# Changing an antibody Fv against a DUF7660 protein

The surface this antibody Fv covers is a patch of helices and adjoining loops, with both charged and nonpolar side chains, on a DUF7660 domain-containing protein from Bradyrhizobium. All structures and binding outcomes here are computed, with no affinity measurements behind them.

Target sequence: MGADMSHRLIDAAPSNASELSAYVESLREHLLAHPEEWEQVTLDQYLEAFAAVLRDHQGPSSLGQSRLLDGHERESMPYAVLARLLHAASIYE

Starting binder: VH: QVQLQQSGPEVVKPGASVKMSCKASGYTFSKYKIHWVRQKPGQGLDWIGYIFPFVDLTDYDEKFKGKATLTSDTSTSTAYMELSSLRSEDTAVYYCARNARTRKRGRQFAYWGQGTLVTVSS VL: DIVMTQSPDSLAVSLGERVTMNCKSSQSLYDSEDKVDDLAWYQQKPGQSPKLLIYWANQRQSGVPDRFSGSGSGTDFTLTISSVQAEDVAVYYCQQSYYGFTFGGGTKLEIK

Folding the sequences together gives this model.
């Protein structure tokens, strides 16, 4: 049950705002069903982790580029990359 | 105990590719980045890139894009680096390293593998 | 790109002497949100992997002897060994992690 929800989060690749919205709802559902898999369970903790994830995965610098950003504009982020960063914030320190 | 065990030395010819491994134990593999660092004989340390297995995200230093490919297998707790189109100047020891977990964000490399020597010779 | 410059390239000291070595970055490593400098020091003994000594410029990693200390902020950083021991023979590297990951060229410490 938890593993199945986690696999859906890993496999998802939203390509627009509507799909990203659905992804965020799935992330919320995962938190409610499996809070023990989250290290950041308060809003304050999650926001701090998400800010850290964003800073560690900045735009077009050599460090900020990733497989998910391949070929995209340096000052934009694909929805699929943003989804992965939102998910990583659940356990990012 | 956190341990990173790297694959053994490789001797290859110019133009070949090599894939080395870094097997992790003692922690939840997917939750930490694995960084890769090159050290040419008698020289300093060059950061290559990292993989973040939790979300399968990679990033590379510009000079290693197209040269290095980072992958991982969470089921075996193993990170991999493939180096392509090898030349004699790619002869080096290649390290894997894991980031720390500190109170905020651990960007420092707290744990290191023993290194994999790759020798590129004619 | 952030350039990291270490000095001196090498030094030789007697056992028990106090040693300092310097690391300078081409831009500030101070993160105003986390209120730390993203600067680490590593020790690499002959034939061994690097070992983390100091993080956030001045925080000693667990298990590192008290004789090692880090100081500095912004662009200028120093590693100090208060009383050098025989096992401290190594190359010492600084590393910035503020924007990307860049190592300094290293300072080789020898016992004369």
């Amino acid at each position: 049950m938890g593993a199945d929800m986690s696999h859906r989060l890993i496999d998802a690749a939203p390509s627009n705002a509507s799909e990203l919205s659905a992804y965020v709802e799935s992330l919320r559902e995962h938190l409610l069903a499996h809070p023990e898999e989250w290290e950041q369970v308060t809003l304050d903790q999650y926001l701090e982790a998400f800010a850290a994830v964003l800073r560690d995965h900045q735009g077009p610098s050599s460090l900020g580029q990733s497989r998910l950003l391949d070929g995209h504009e340096r000052e934009s982020m694909p929805y699929a990359v943003l989804a992965r960063l939102l998910h990583a914030a659940s356990i990012y320190e | 105990q956190v341990q990173l065990q790297q694959s053994g030395p490789e001797v290859v010819k110019p133009g070949a590719s090599v894939k080395m491994s870094c097997k992790a134990s003692g922690y939840t593999f997917s939750k930490y980045k694995i960084h890769w660092v090159r050290q040419k004989p008698g020289q300093g340390l060059d950061w290559i890139g990292y993989i973040f297995p939790f979300v399968d995200l990679t990033d590379y230093d510009e000079k290693f894009k197209g040269k290095a490919t980072l992958t991982s297998d969470t089921s075996t707790s193993t990170a991999y680096m493939e180096l392509s189109s090898l030349r004699s100047e790619d002869t080096a020891v290649y390290y894997c390293a894991r980031n720390a977990r500190t109170r905020k964000r651990g960007r420092q490399f707290a744990y290191w593998g023993q290194g994999t020597l790759v020798t590129v010779s004619s | 790109d952030i350039v990291m410059t270490q000095s001196p390239d090498s030094l030789a000291v007697s056992l028990g002497e106090r040693v300092t070595m310097n690391c300078k970055s081409s831009q500030s490593l101070y993160d105003s949100e986390d209120k730390v400098d993203d600067l680490a020091w590593y020790q690499q003994k002959p034939g061994q992997s690097p070992k983390l000594l100091i993080y956030w410029a001045n925080q000693r990693q667990s298990g590192v002897p008290d004789r090692f200390s880090g100081s500095g902020s912004g662009t200028d950083f120093t590693l100090t060994i208060s009383s050098v021991q025989a096992e401290d023979v190594a190359v010492y590297y600084c590393q910035q992690s503020y924007y990307g990951f860049t190592f300094g060229g290293g300072t080789k410490l020898e016992i004369k």

Numbering runs sequentially along each chain. Each design is compared with the parent sequence, the best one so far.

## Design 1

Q: Assume isoleucine in place of heavy-chain Phe54. Is binding predicted to drop?

A: Yes, it is predicted to drop sharply. Phe54 lies against target His87, Ala88 and Ile91, whereas the variant cannot be placed reliably. A flat ring may cover this helical patch better than a branched side chain. The change is discarded.

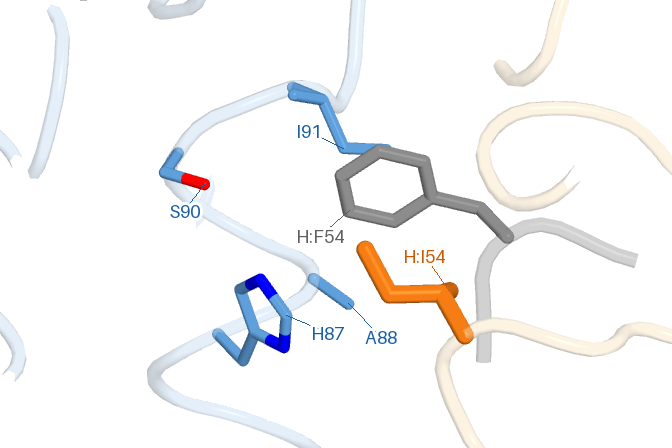
Isoleucine (orange) in place of heavy-chain Phe54 (gray), with target His87, Ala88, Ser90 and Ile91 (blue). The close-ups each come from a single predicted structure, whose polar contacts are dashed; the description keeps to bonds found in a majority of the models.

## Design 2

Q: With aspartate in place of heavy-chain Lys33, is affinity likely to be gained or lost?

A: Likely gained. Lys33 hydrogen-bonds to target Tyr92, while Asp33 touches and hydrogen-bonds to target His57. The pose shifts, and heavy-chain Tyr50 and Phe52 also settle against His57. A short hydrogen-bond acceptor seems to suit that histidine. This becomes the parent sequence.

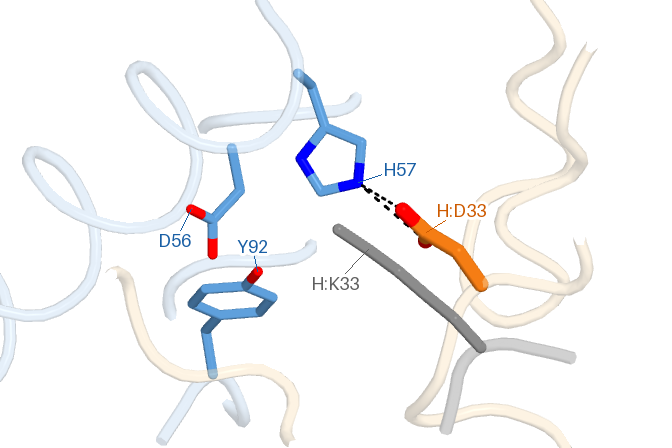
Aspartate in place of heavy-chain Lys33, with target Asp56, His57 and Tyr92.

## Design 3

Q: Would phenylalanine in place of light-chain Tyr98 hurt binding?

A: No, it likely has no real effect. Either residue hydrogen-bonds to target Gln58 through its backbone, so the hydroxyl appears dispensable here. The parent sequence stands.

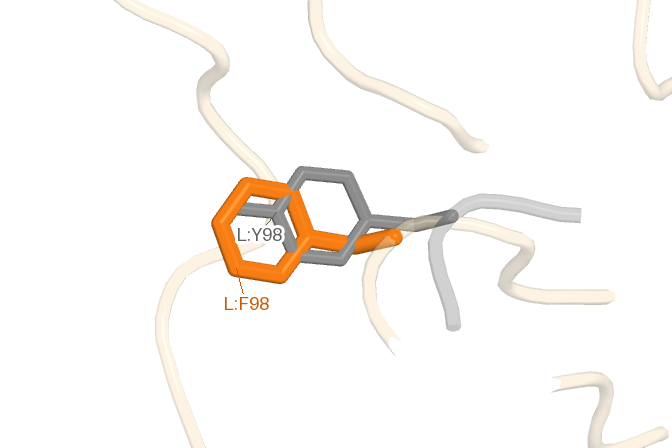
Phenylalanine in place of light-chain Tyr98, with no target residue near enough to draw.

## Design 4

Q: With heavy-chain tyrosine in place of Phe52 and glutamate in place of both Leu57 and Asp59, does the Fv bind more or less avidly?

A: Far less avidly, the model suggests. In the parent sequence, Phe52 contacts target His57, Ala88 and Tyr92, Leu57 rests on Val81 and Arg84, and Asp59 hydrogen-bonds to Ser61. The variant has no dependable pose. Polar groups may disrupt the packing, but no change is isolated and none is kept.

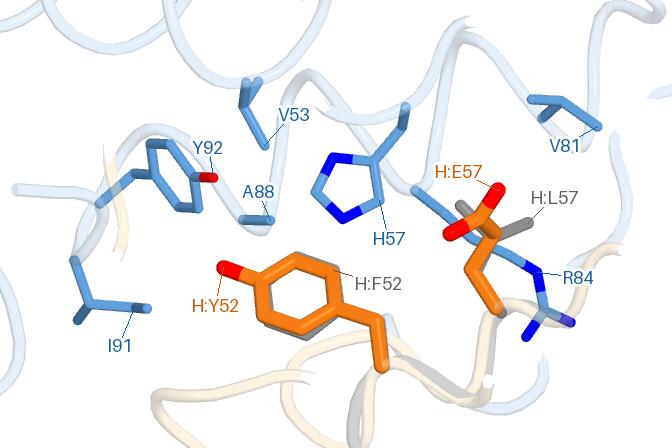
Tyrosine and glutamate in place of heavy-chain Phe52 and Leu57, laid onto the earlier pose, with target residues including His57, Val81, Arg84 and Tyr92.

## Design 5

Q: Assume histidine in place of heavy-chain Lys31 and leucine in place of light-chain Gly100. Is binding predicted to drop?

A: No, it is predicted to rise. His31 keeps the lysine's contact with target Ile91 but loses its salt bridges to Glu39 and Glu93. Leu100, like the glycine, only grazes the target's Gly59–Pro60 loop. Elsewhere, heavy-chain Phe52 reaches target Val53 and heavy-chain Thr58 hydrogen-bonds to target Ser61. These adjustments may matter, since the changed residues' own contacts do not explain the gain. Both changes carry forward.

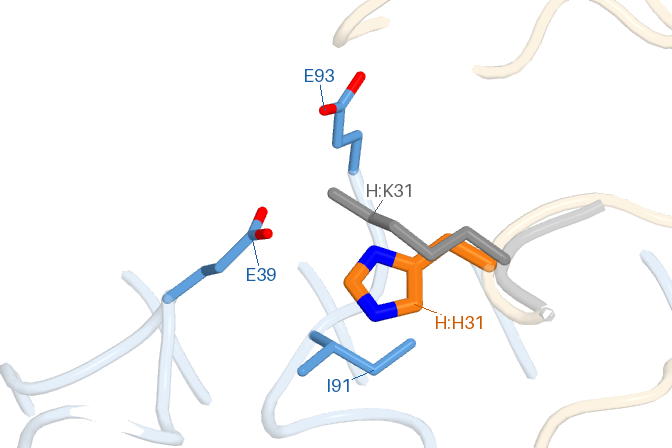
Histidine in place of heavy-chain Lys31, with target Glu39, Ile91 and Glu93.

## Design 6

Q: Is the variant with proline in place of heavy-chain Phe52 likely to gain or lose affinity?

A: Likely to lose a great deal. Phe52 nestles among target Val53, His57, Ala88 and Tyr92; with proline, no credible pose emerges. Proline probably cannot fill that space and may distort the binder's loop. Phe52 stays.

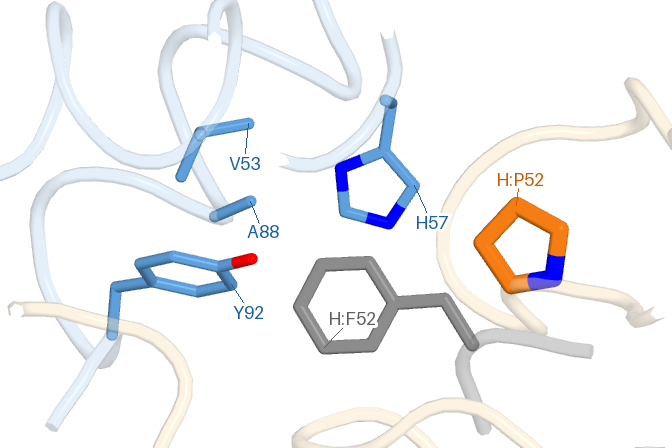
Proline in place of heavy-chain Phe52, with target Val53, His57, Ala88 and Tyr92.

## Design 7

Q: Would arginine in place of both heavy-chain Asn99 and Thr102, plus phenylalanine in place of light-chain Glu33, hurt binding?

A: No, they are predicted to help. Arg99 hydrogen-bonds to target Tyr92, where asparagine has no steady contact. Phe33 lies on target Ala51, Ala52 and Arg55, while glutamate only brushes Arg55. Arg102, like threonine, scarcely meets target Glu93. Heavy-chain Arg103 also gains a salt bridge to target Asp56. Longer reach and nonpolar cover plausibly help, though the credit cannot be divided. All three changes enter the parent sequence.

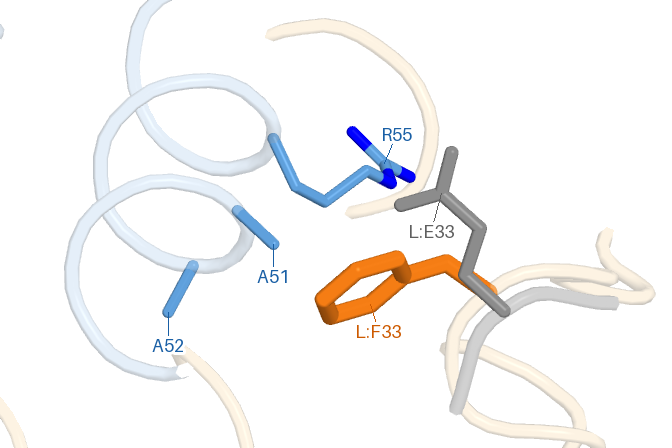
Phenylalanine in place of light-chain Glu33, with target Ala51, Ala52 and Arg55.

## Design 8

Q: With lysine in place of heavy-chain Phe52, leucine in place of heavy-chain Arg107 and tryptophan in place of light-chain Tyr98, is binding more or less avid?

A: Much less avid, by prediction. The changes remove the Phe52 ring and Arg107's salt bridge to target Asp56, and enlarge residue 98, whose backbone bonds to target Arg55 in the parent sequence. The variant's placement is too uncertain to apportion blame, and it is set aside.

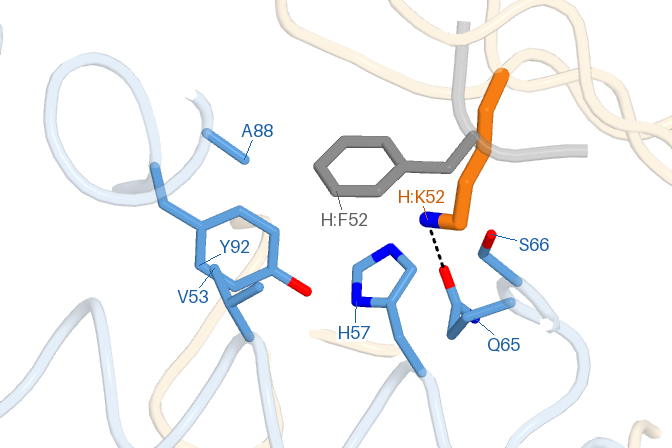
Lysine in place of heavy-chain Phe52, with target residues including Val53, His57, Ala88 and Tyr92.

## Design 9

Q: Assume heavy-chain lysine in place of Asp59 and glutamate in place of Arg103. Is binding predicted to drop?

A: Yes, a steep drop is predicted. Lys59 bonds to the backbone of target Gln58, Gly59 and Pro60 but loses aspartate's hydrogen bonds to Ser61. Glu103 makes no lasting contact, forfeiting arginine's salt bridge to target Asp56 and backbone bond to Glu93. Those acidic residues may repel it, though either reversal could be responsible. Neither is kept.

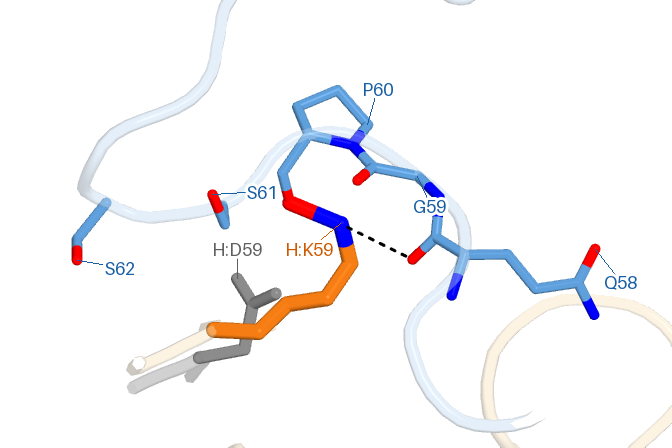
Lysine in place of heavy-chain Asp59, with the target loop from Gln58 to Ser62.

## Design 10

Q: With light-chain glutamate in place of Asp31, asparagine in place of Phe33 and phenylalanine in place of Tyr98, is affinity likely to be gained or lost?

A: Likely lost. Glu31 touches target Arg55 without aspartate's salt bridge, Asn33 gives up the ring's packing on Ala51, Ala52 and Arg55, and residue 98 loses its backbone bond to Arg55. Since Phe98 alone appears neutral in Design 3, the other two changes are likelier causes. The parent sequence stands.

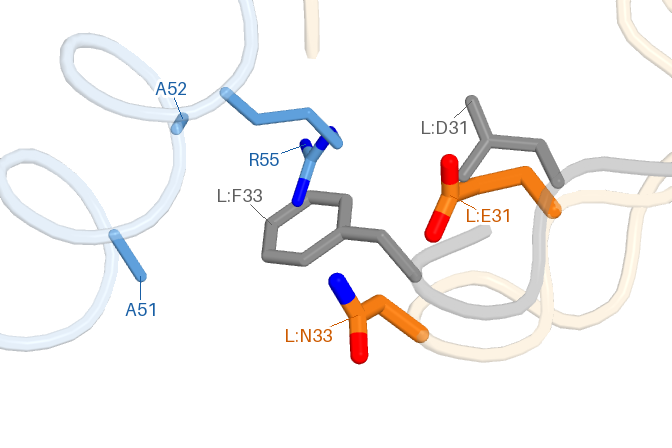
Glutamate and asparagine in place of light-chain Asp31 and Phe33, with target Ala51, Ala52 and Arg55.

## Design 11

Q: Would glutamine in place of heavy-chain Phe52 and alanine in place of light-chain Tyr98 hurt binding?

A: Yes, they are predicted to hurt badly. Gln52 only skims the site the ring fills, and Ala98 loses the backbone bond to target Arg55. New contacts between heavy-chain His31 and target Glu93 apparently cannot compensate. Both changes are dropped.

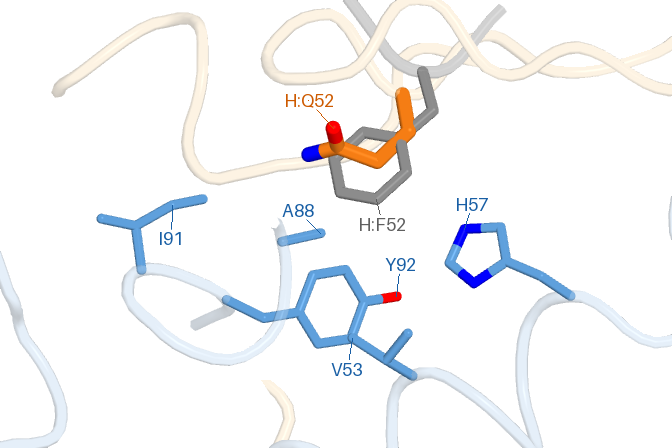
Glutamine in place of heavy-chain Phe52, with target Val53, His57, Ala88, Ile91 and Tyr92.

## Design 12

Q: With heavy-chain tyrosine in place of His31, isoleucine in place of Phe54 and asparagine in place of Arg99, is binding more or less avid?

A: Far less avid, as modelled. Tyr31 still touches target Ile91, but Ile54 no longer does, and Asn99 loses the bond to Tyr92. The pose shifts, pulling heavy-chain Phe52 off target Val53, Ala88 and Tyr92. Design 1 suggests that Ile54 alone could account for the loss. Nothing carries forward.

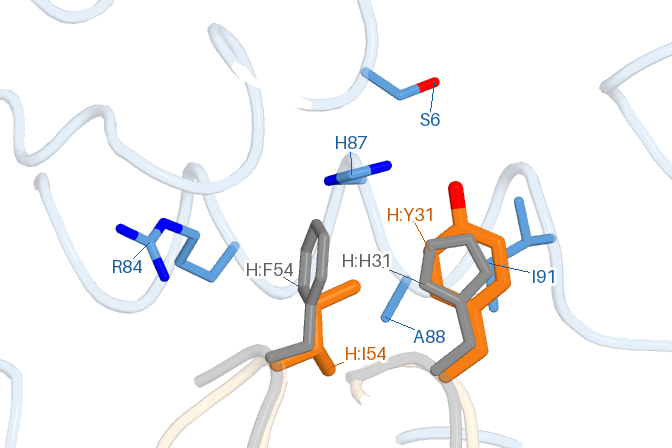
Tyrosine and isoleucine in place of heavy-chain His31 and Phe54, with the old binder laid onto the new pose and target residues including Arg84, His87, Ala88 and Ile91.

## Design 13

Q: Assume leucine in place of heavy-chain Phe52, glutamate in place of heavy-chain Phe54 and asparagine in place of light-chain Tyr99. Is binding predicted to drop?

A: Yes, it is predicted to fall a long way. Of the ring's partners, Leu52 keeps only target Tyr92. Glu54 hydrogen-bonds to target His87 but leaves Ala88, and Asn99 loses tyrosine's faint contact with the Gln58–Pro60 loop. Reduced aromatic packing is a plausible cause. The parent sequence stands.

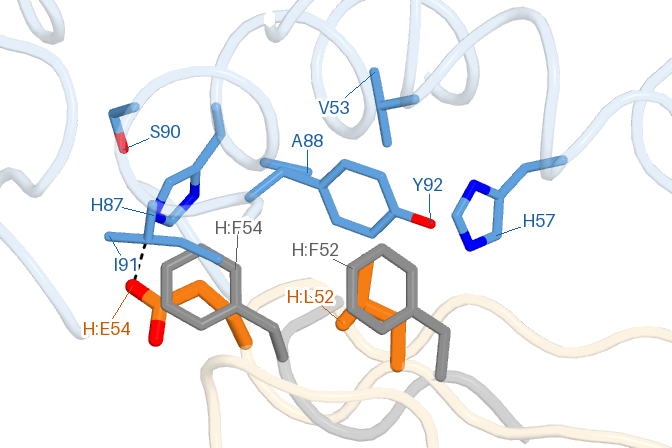
Leucine and glutamate in place of heavy-chain Phe52 and Phe54, with target residues including His57, His87, Ala88, Ile91 and Tyr92.

## Design 14

Q: Is the variant with glutamate in place of heavy-chain Phe52 likely to gain or lose affinity?

A: Likely to lose heavily. Glu52 trades the ring's packing for a hydrogen bond to target His57. The pose shifts, and heavy-chain Asp33 and Tyr50 lose their hold on that histidine. A charge seems ill suited to this largely nonpolar site, and the change is discarded.

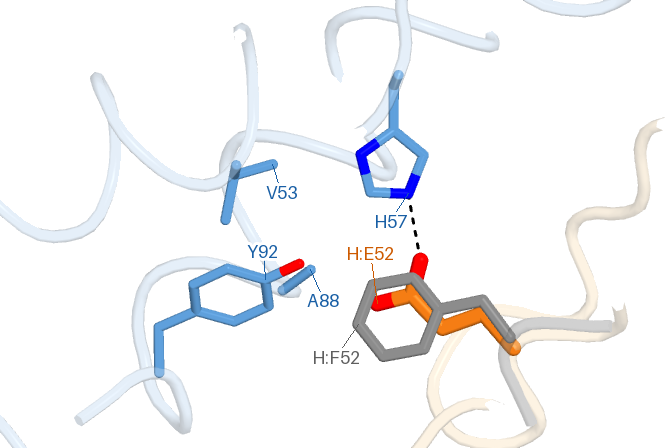
Glutamate in place of heavy-chain Phe52, with target Val53, His57, Ala88 and Tyr92.

## Design 15

Q: Would tryptophan in place of heavy-chain Phe52 hurt binding?

A: Yes, it is predicted to hurt severely. Trp52 touches the same target residues as phenylalanine, so its own contacts do not explain this. Its bulk may unsettle the interface: heavy-chain Asp59, Arg99 and Arg103 lose contacts with target Pro60, Tyr92 and Asp56, respectively. Phe52 stays.

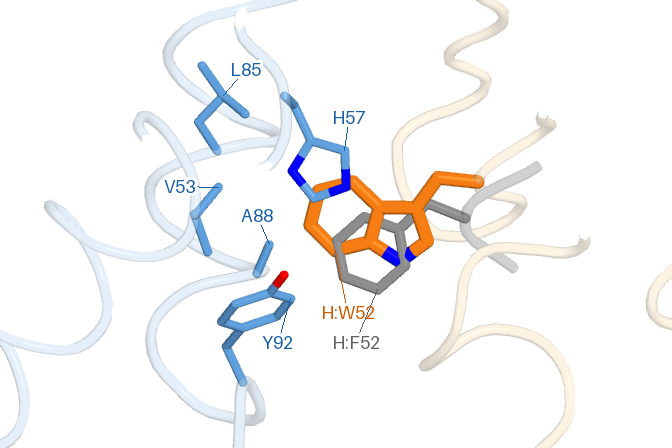
Tryptophan in place of heavy-chain Phe52, with target Val53, His57, Leu85, Ala88 and Tyr92.

## What the target wants

Design 7 is the best overall, with a confidently modelled interface and far better predicted binding than the start. It carries heavy-chain His31, Asp33, Arg99 and Arg102, and light-chain Phe33 and Leu100.

Final binder: VH: QVQLQQSGPEVVKPGASVKMSCKASGYTFSHYDIHWVRQKPGQGLDWIGYIFPFVDLTDYDEKFKGKATLTSDTSTSTAYMELSSLRSEDTAVYYCARRARRRKRGRQFAYWGQGTLVTVSS VL: DIVMTQSPDSLAVSLGERVTMNCKSSQSLYDSFDKVDDLAWYQQKPGQSPKLLIYWANQRQSGVPDRFSGSGSGTDFTLTISSVQAEDVAVYYCQQSYYLFTFGGGTKLEIK

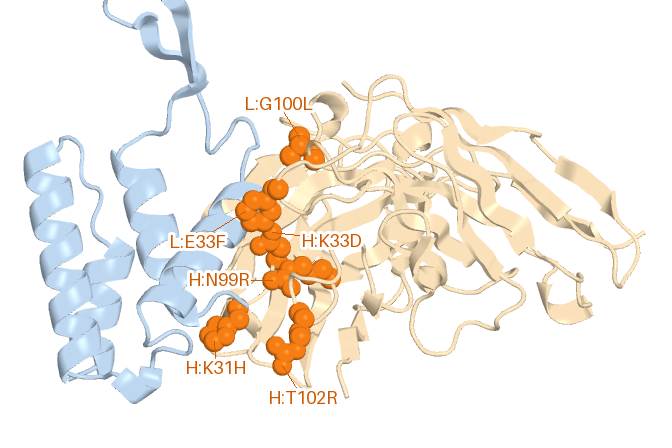
The final complex, with the target pale blue, the binder pale orange and side chains that differ from the start as orange spheres.

The predictions favor phenylalanine at heavy-chain 52, among target Val53, His57, Ala88 and Tyr92, and at heavy-chain 54, over His87, Ala88 and Ile91. They also favor aspartate at heavy-chain 33, bonding to target His57.

With support only from combined changes, they favor heavy-chain Asp59 at target Ser61, heavy-chain Arg99 at Tyr92, and heavy-chain Arg103 and Arg107 at Asp56. Around target Arg55, they favor light-chain Asp31 for its charge and light-chain Phe33 for packing.

They argue against reversing charge at heavy-chain 59 and 103 together, against isoleucine at heavy-chain 54, and above all against replacing heavy-chain Phe52 with anything tried here, whether smaller, more polar or bulkier.